Side-chain replacements in a minibinder for a Faecalibacterium transcriptional regulator

The target is a predicted transcriptional regulator from Faecalibacterium, or possibly one domain of it.

Target sequence: MDTIKRVQDLMKARDMNLFVLAKKCGISYSTIQTTARRGGQLSVETIEKICQGLGITLKDFFDSSYL

Starting minibinder: DIYEITAKFQQSLFEELAKRYGDSVAIKIASVFEENDIQFVEVDENGEVYLNLETPKNKKHYKLVIKKAKELGISEEDFLSLMREQLDIVLSQ

Co-folded model of the target and the binder:
């Protein structure tokens, strides 16, 4: 859930919906939507693709709580 | 499970909207689905997957989606047909 919440915060900051995020990052819309609805966590592979597509580092992705 | 089928249906629908009407249309329709957590895809008592547009919640959601679709130049008939077609495609996979 923390990884989904972090992605939602990133999307809000950039005025993106999930369809746009998935397209930009080359990731599966259905995988992220399913994970969010089940209350699960994103894989490291998916997080890496999101970071790559958004131009941020893994450090930036996980450090949001302490900025 | 129903969450995976719903997500694949929405993915298929939005991709087809982008193909037929352009990315801007698809993005705007996707926003309505995501902002309202729309879930039309349900399972009946026999285990059959279908679009349920008849619950009070889904009647309201359907009206919201159709209002947006009409603003974007898509008739209700065309949009409903598109939804049915995309669910059929997802279920055939």
């Amino acid at each position: 859930m923390d990884t989904i919440k972090r992605v939602q915060d990133l999307m809000k900051a950039r005025d993106m919906n999930l369809f746009v995020l998935a397209k930009k990052c080359g990731i599966s819309y259905s995988t992220i939507q399913t994970t969010a609805r089940r209350g699960g966590q994103l894989s490291v592979e998916t997080i890496e693709k999101i970071c790559q597509g958004l131009g941020i580092t893994l450090k930036d992705f996980f450090d949001s709580s302490y900025l | 499970d129903i969450y995976e089928i719903t997500a694949k249906f929405q993915q298929s629908l939005f991709e087809e909207l982008a193909k037929r009407y352009g990315d801007s249309v698809a993005i705007k329709i996707a926003s309505v689905f995501e902002e309202n957590d729309i879930q039309f895809v349900e399972v009946d008592e026999n285990g059959e997957v279908y679009l349920n547009l008849e619950t009070p919640k889904n009647k309201k959601h359907y009206k919201l989606v159709i209002k947006k679709a009409k603003e974007l130049g898509i008739s209700e008939e065309d949009f409903l047909s598109l939804m049915r077609e995309q669910l059929d495609i997802v279920l055939s996979q």

All structures and binding effects described here come from computation, and none has been measured.

1. The replacements Q10M and F14I, in the binder's first helix, are predicted to weaken binding greatly. In the starting design, Gln10 hydrogen-bonds to the target's Tyr29, and Phe14 rests against target Phe19 and Tyr29. Methionine lacks the amide and isoleucine the ring, so either could be responsible. The variant cannot be placed reliably on the target, and the starting design is kept.

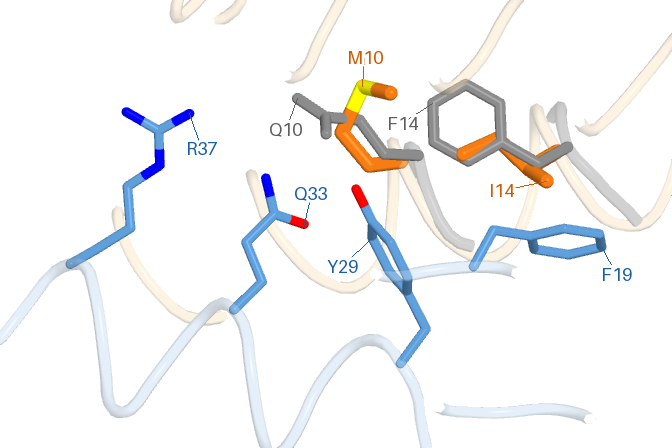
Q10M and F14I beside target Phe19, Tyr29, Gln33 and Arg37, with old side chains gray, new ones orange and target residues blue. These views use one predicted model apiece and draw its polar contacts as dashes; some don't hold up in repeat predictions, and the text doesn't count them.

2. With K8L, also in the first helix, predicted binding is essentially unchanged. Lys8 only grazes the target's Ser30, whereas leucine lies against it. A small polar residue probably offers leucine little nonpolar surface to bury, and the replacement is dropped.

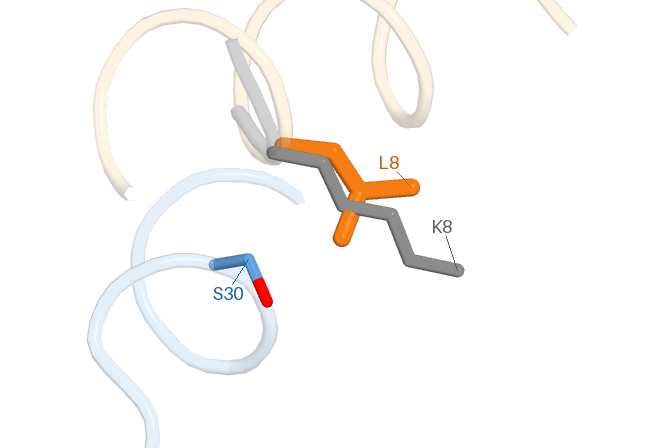
K8L beside target Ser30.

3. Combining T6S in the first helix with K57E in the third is computed to be neutral. Binder residue 6 just brushes the target's Arg37 as either threonine or serine, and residue 57 has no lasting contact with the target. Polar contacts shift elsewhere without net benefit, and neither replacement is retained.

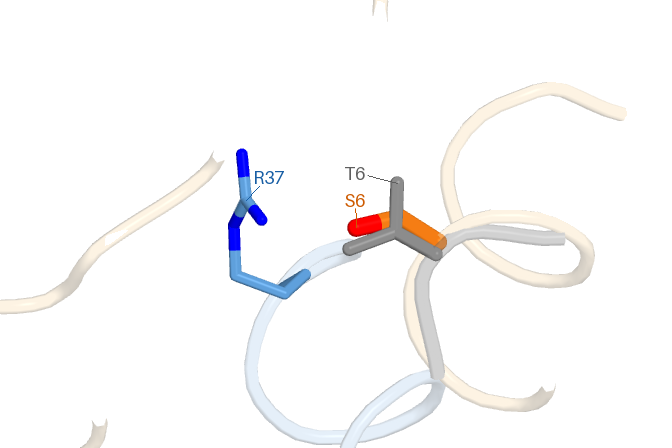
T6S beside target Arg37.

4. A variant carrying Q11L and A26N is far less likely to bind, by the model. The binder's Gln11 hydrogen-bonds to the backbone of target Tyr29 and Ser30, which a leucine side chain cannot do. Ala26, in the second helix, meets target Phe19, where asparagine would put a polar group against a ring. No dependable structure emerges to distinguish these explanations, and the variant is discarded.

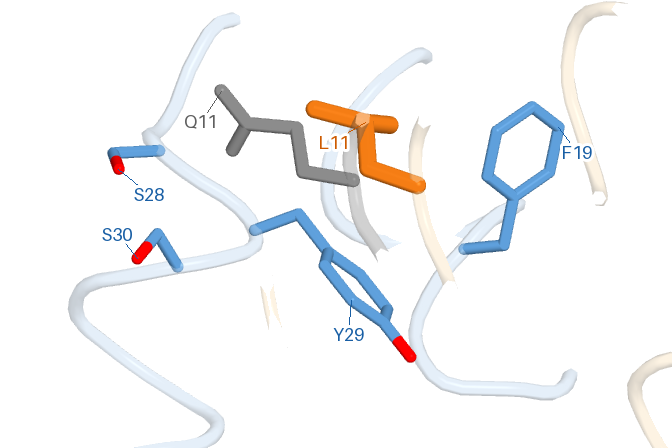
Q11L among target Phe19, Ser28, Tyr29 and Ser30.

5. Together, E4I and A30Y are computed to be highly unfavorable. The binder's Glu4 lies at the fringe of target Thr34 and Arg38, while Ala30, in the second helix, sits against target Phe19. Tyrosine may be too large for that space, but the arrangement of the complex becomes uncertain and the lost charge could also matter. The starting design stays.

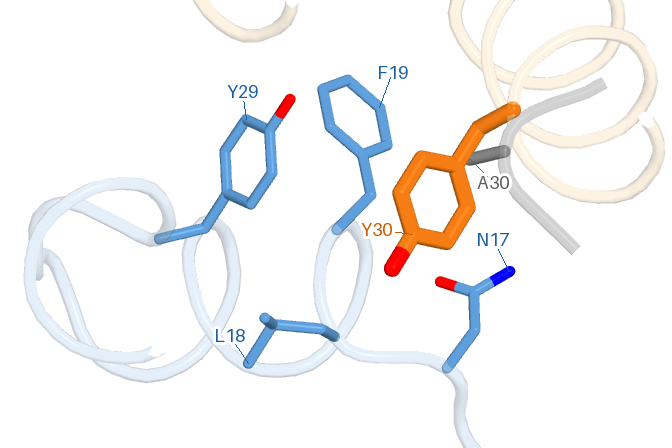
A30Y near target Asn17, Leu18, Phe19 and Tyr29.

6. The pair A7G and F14L, both in the first helix, is predicted to strengthen binding. Ala7 presses against the target's Ser30 and Gln33, which glycine only skims, and Leu14 keeps the contacts of phenylalanine with target Phe19 and Tyr29. The backbone of binder Tyr3 gains a hydrogen bond to target Thr34. Smaller residues may let the helix settle closer, although neither replacement can be credited separately. Both are carried forward in what is now the best design so far.

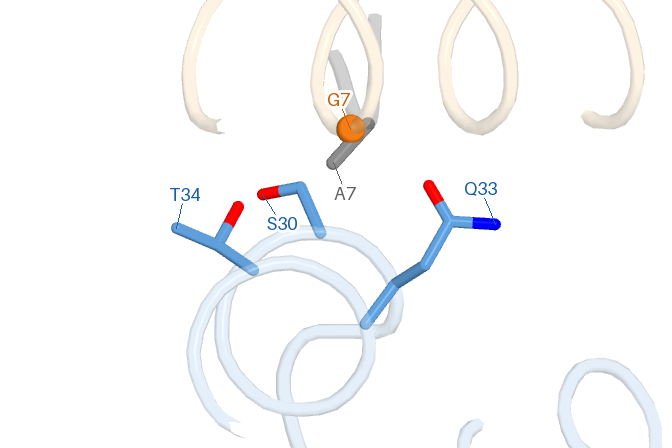
A7G beside target Ser30, Gln33 and Thr34.

7. K8E makes no appreciable difference to predicted binding. Glutamate forms hydrogen bonds with the target's Ser30, and binder Glu4 gains a salt bridge to target Arg38. However, binder Gln11 loses its bond to the Ser30 side chain, and binder Asp23 loses its salt bridge to target Lys23. The gains and losses appear to cancel, so Lys8 remains.

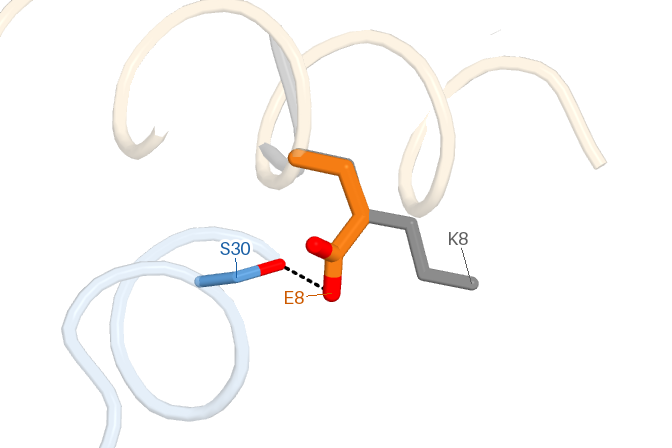
K8E beside target Ser30.

8. The single replacement Q10E is predicted to boost binding. Like glutamine, Glu10 lies against the target's Tyr29 and hydrogen-bonds to it, but it adds a hydrogen bond to target Gln33 and a salt bridge to target Arg37. The binder loop at Asp37 and Ile38 gives up its polar contacts with that arginine. A carboxylate of nearly the same shape as the amide seems to preserve the fit while complementing the positive charge. This variant becomes the best design so far.

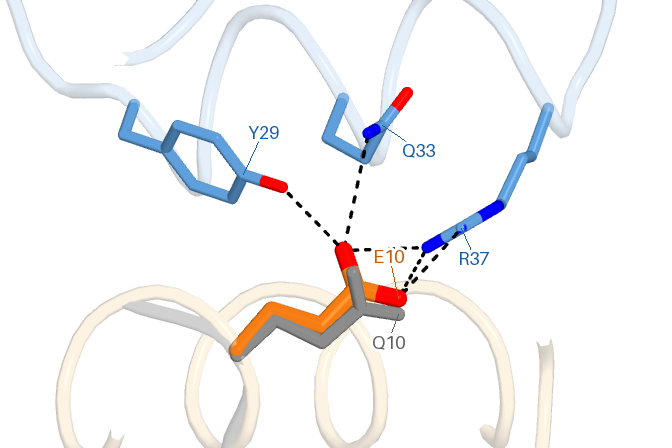
Q10E among target Tyr29, Gln33 and Arg37.

9. Introducing E4Q and L14P is predicted to diminish binding sharply. In the best design so far, Glu4 forms a salt bridge with target Arg38, which neutral glutamine cannot keep. Proline lacks a backbone amide hydrogen and could distort the helix just where Leu14 meets target Phe19 and Tyr29. With no trustworthy model of the complex, these causes remain conjecture, and both replacements are rejected.

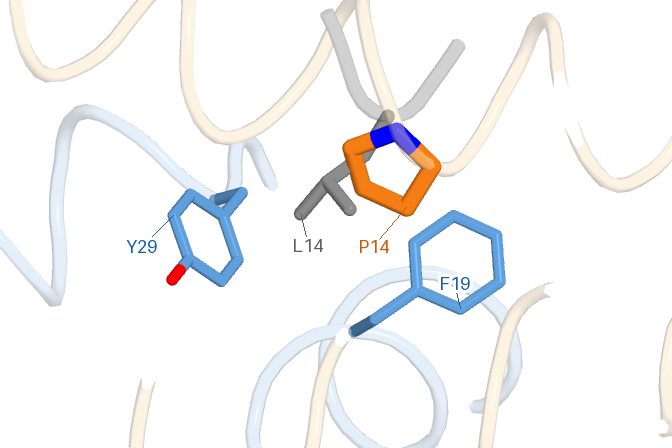
L14P beside target Phe19 and Tyr29.

10. With E10Q and L14F, which restore the starting residues, the design is less likely to bind, by the model. Gln10 keeps the hydrogen bond to target Tyr29 but loses the links to target Gln33 and Arg37, while Phe14 touches the same rings as leucine. The result agrees with the benefit of glutamate in variant 8, though it does not isolate the effect of position 14. Glu10 and Leu14 stay.

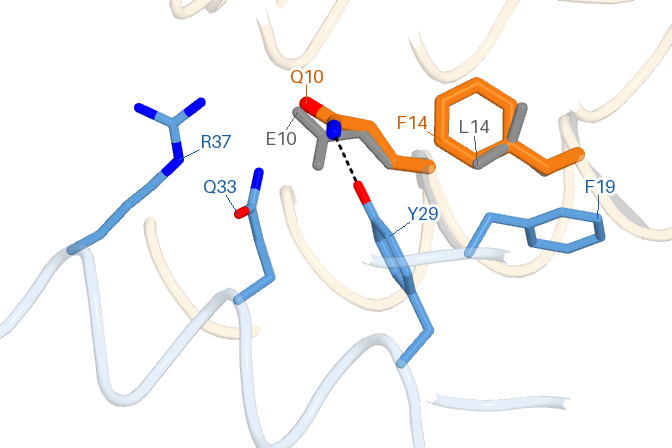
E10Q and L14F with target Phe19, Tyr29, Gln33 and Arg37.

11. On its own, A26L in the second helix is computed to be very unfavorable. Leucine still touches the target's Phe19, but binder Ile27 and Ala30 lose contact with that ring, and binder Gln11 loses its bond to the backbone of target Tyr29. The extra bulk probably wedges the surfaces apart, suggesting that nonpolar character is not enough where space is tight. Alanine is kept.

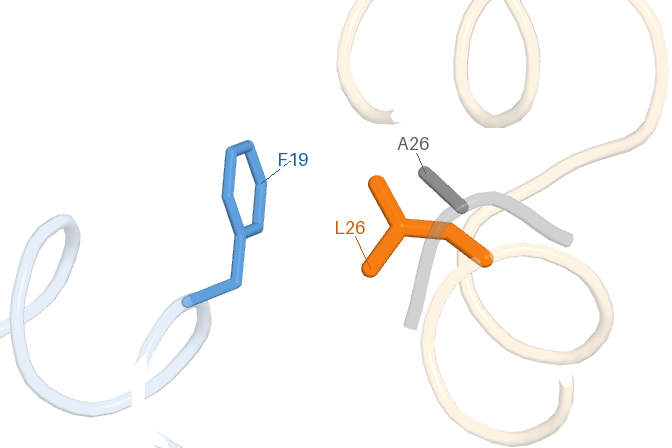
A26L beside target Phe19.

12. D1E and E34L leave the design about as likely to bind as before, by the model. At the binder's amino terminus, either acid forms a salt bridge with target Arg38. In the second helix, Leu34 trades a hydrogen bond to the backbone of target Leu18 for close contact with target Leu18 and Tyr29, while staying against Asn17. The exchange may be roughly even, and neither replacement is adopted.

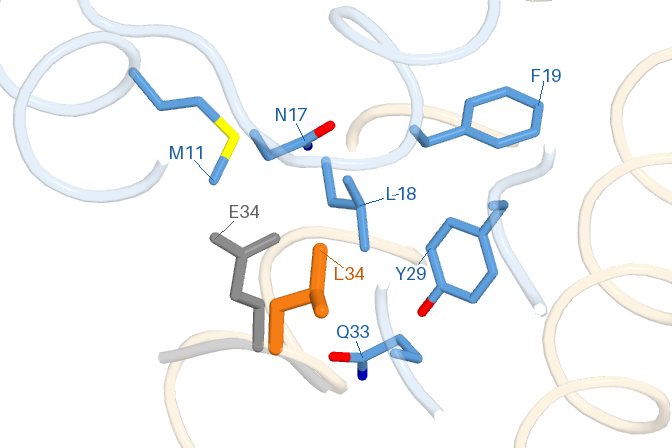
E34L near target Met11, Asn17, Leu18, Phe19, Tyr29 and Gln33.

13. I27M with I38W is predicted to weaken binding substantially. In the second helix, Met27 retains the backbone hydrogen bond to target Asn17 and the contact with target Val20, but no longer rests against target Phe19. Binder loop residue 38 hardly reaches target Arg37 as either isoleucine or tryptophan. Poorer coverage of Phe19 is a plausible cause, although tryptophan could also disturb the binder itself. The pair is set aside.

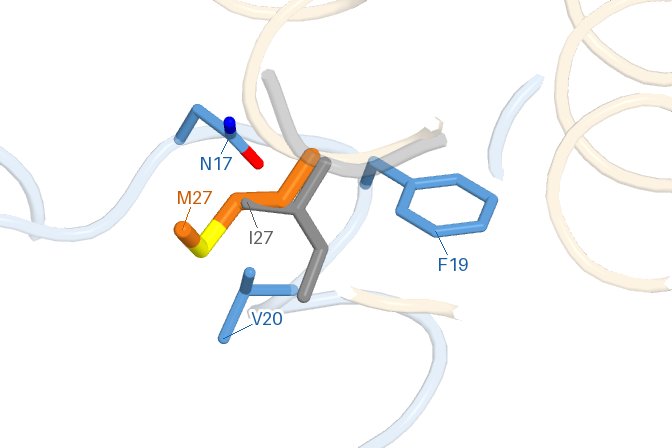
I27M beside target Asn17, Phe19 and Val20.

14. The model makes a variant with L14I and E34K much less likely to bind. Isoleucine branches next to the backbone and may fit target Phe19 and Tyr29 poorly. Lysine reverses the charge where binder Glu34 accepts a hydrogen bond from the backbone of target Leu18. The variant has no well-defined position on the target, so the cause is unresolved and the best design so far is unchanged.

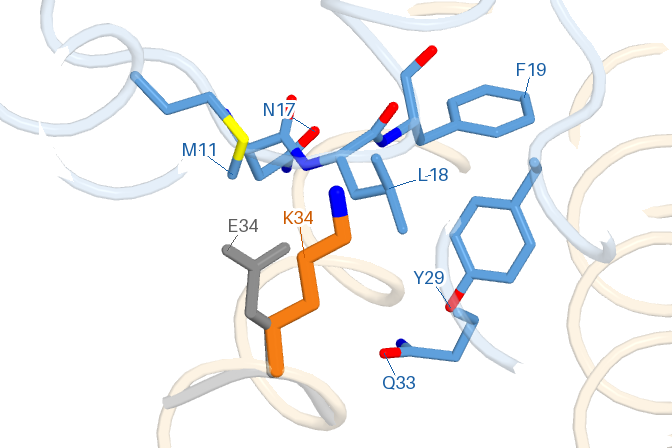
E34K, laid onto the earlier design's pose, near target Met11, Asn17, Leu18, Phe19, Tyr29 and Gln33.

15. Y3Q and E10Q, both in the first helix, are predicted to diminish binding markedly. Tyr3 lies against the target's Arg37 and Arg38; glutamine keeps the backbone bond to target Thr34 but loses the Arg38 contact. Gln10 makes only glancing contact with target Tyr29, Gln33 and Arg37. Removing both the ring and the charge probably loosens the hold on the arginines, and neither replacement is kept.

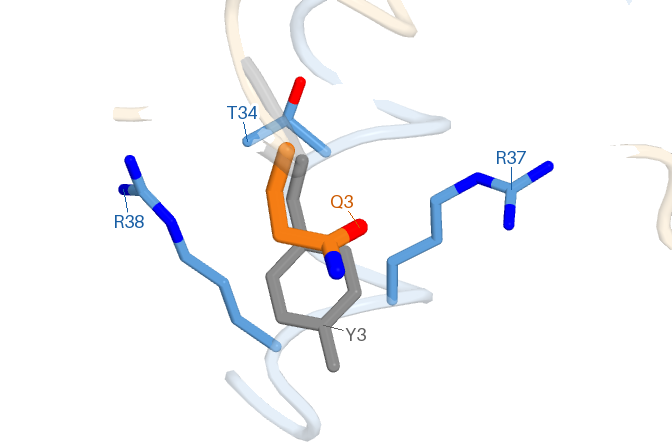
Y3Q beside target Thr34, Arg37 and Arg38.

16. Shortening two first-helix residues through L14V and A18G is computed to be strongly unfavorable. Val14 reaches the target's Phe19 but not Tyr29, and binder Glu10 loses its hydrogen bond to that tyrosine. Gly18 gives up the faint contact of alanine with target Phe19 and may also make the helix less stable. The variant is discarded.

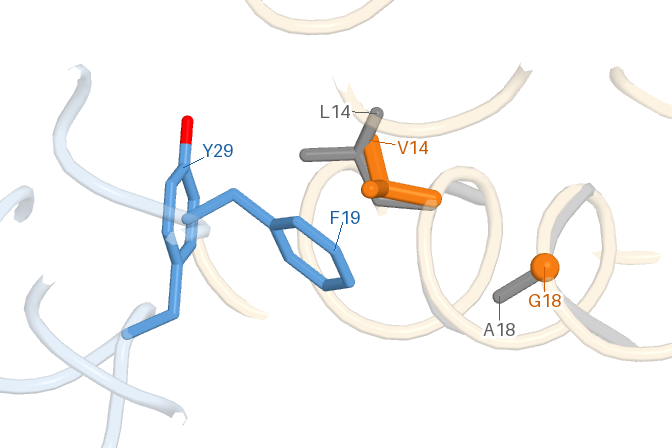
L14V and A18G beside target Phe19 and Tyr29.

17. L14V alone is predicted to weaken binding greatly. Valine again falls short of target Tyr29, binder Glu10 again loses its bond to that residue, and binder Ala30 parts from target Phe19. This replacement is thus enough for a large loss without A18G. Valine appears too short to span both rings, and its branching near the backbone, shared with isoleucine, may suit the helix poorly. Leu14 is retained.

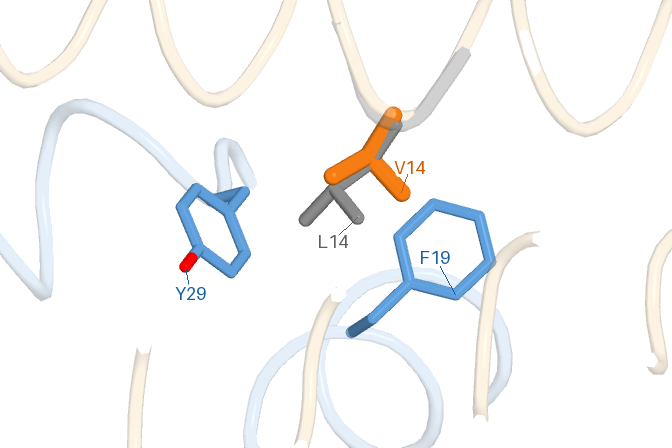
L14V beside target Phe19 and Tyr29.

18. With E4K and E10F, the design is far less likely to bind, by the model. Lys4 loses the salt bridge to target Arg38 and brings a like charge near it. Phe10 lies against target Tyr29 and Gln33 but forms neither the hydrogen bonds of glutamate nor its salt bridge to target Arg37. Both replacements remove an acid facing an arginine, which probably explains the loss, and neither is carried forward.

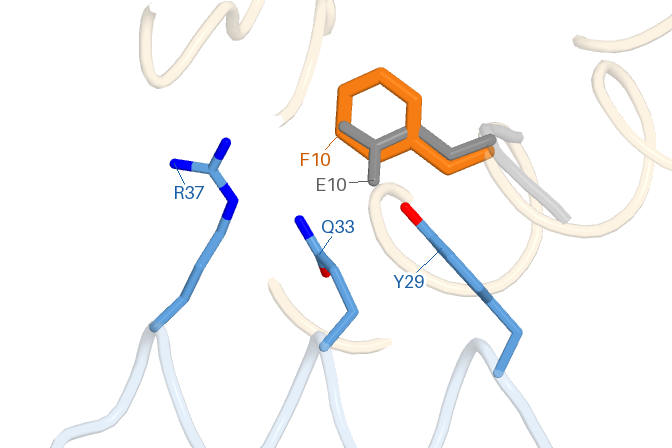
E10F among target Tyr29, Gln33 and Arg37.

The best design overall is variant 8, which carries A7G, Q10E and F14L. It is predicted to bind far more strongly than the starting design, with a confidently modelled interface.

Final sequence: DIYEITGKFEQSLLEELAKRYGDSVAIKIASVFEENDIQFVEVDENGEVYLNLETPKNKKHYKLVIKKAKELGISEEDFLSLMREQLDIVLSQ

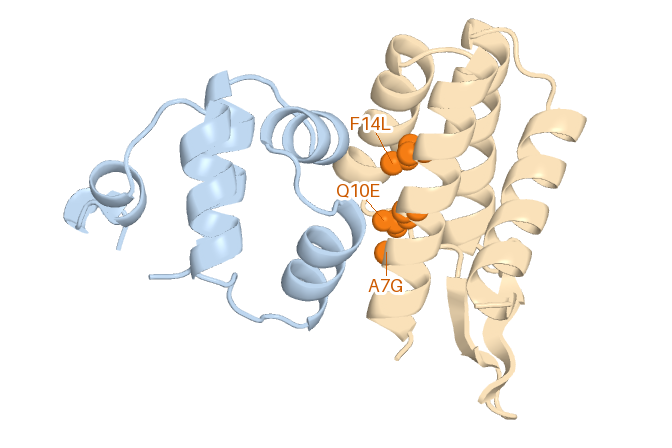
The final complex, with the target pale blue, the binder pale orange and side chains that differ from the start as orange spheres.

The predictions favor a binder that fits closely around the target's Phe19 and Tyr29 and offers acids to its Arg37 and Arg38. Binder position 14 is best served by leucine, adopted together with glycine at 7, although phenylalanine also spans both rings. Ala26, Ile27 and Ala30 complete the nonpolar cover of target Phe19. The clearest single gain is glutamate at binder position 10, which links target Tyr29, Gln33 and Arg37. The favored design also keeps Tyr3 and acids at 1 and 4 beside the arginines, and Gln11 against the target backbone, though none of these is tested alone. Position 8 tolerates varied side chains, and 34 accepts glutamate or leucine. The predictions argue most directly against valine at 14 and leucine at 26. Less certainly, because the evidence comes from paired replacements, they discourage isoleucine or proline at 14, bulk at 30, methionine at 27, lysine at 4 or 34, and nonpolar residues at 10 or 11.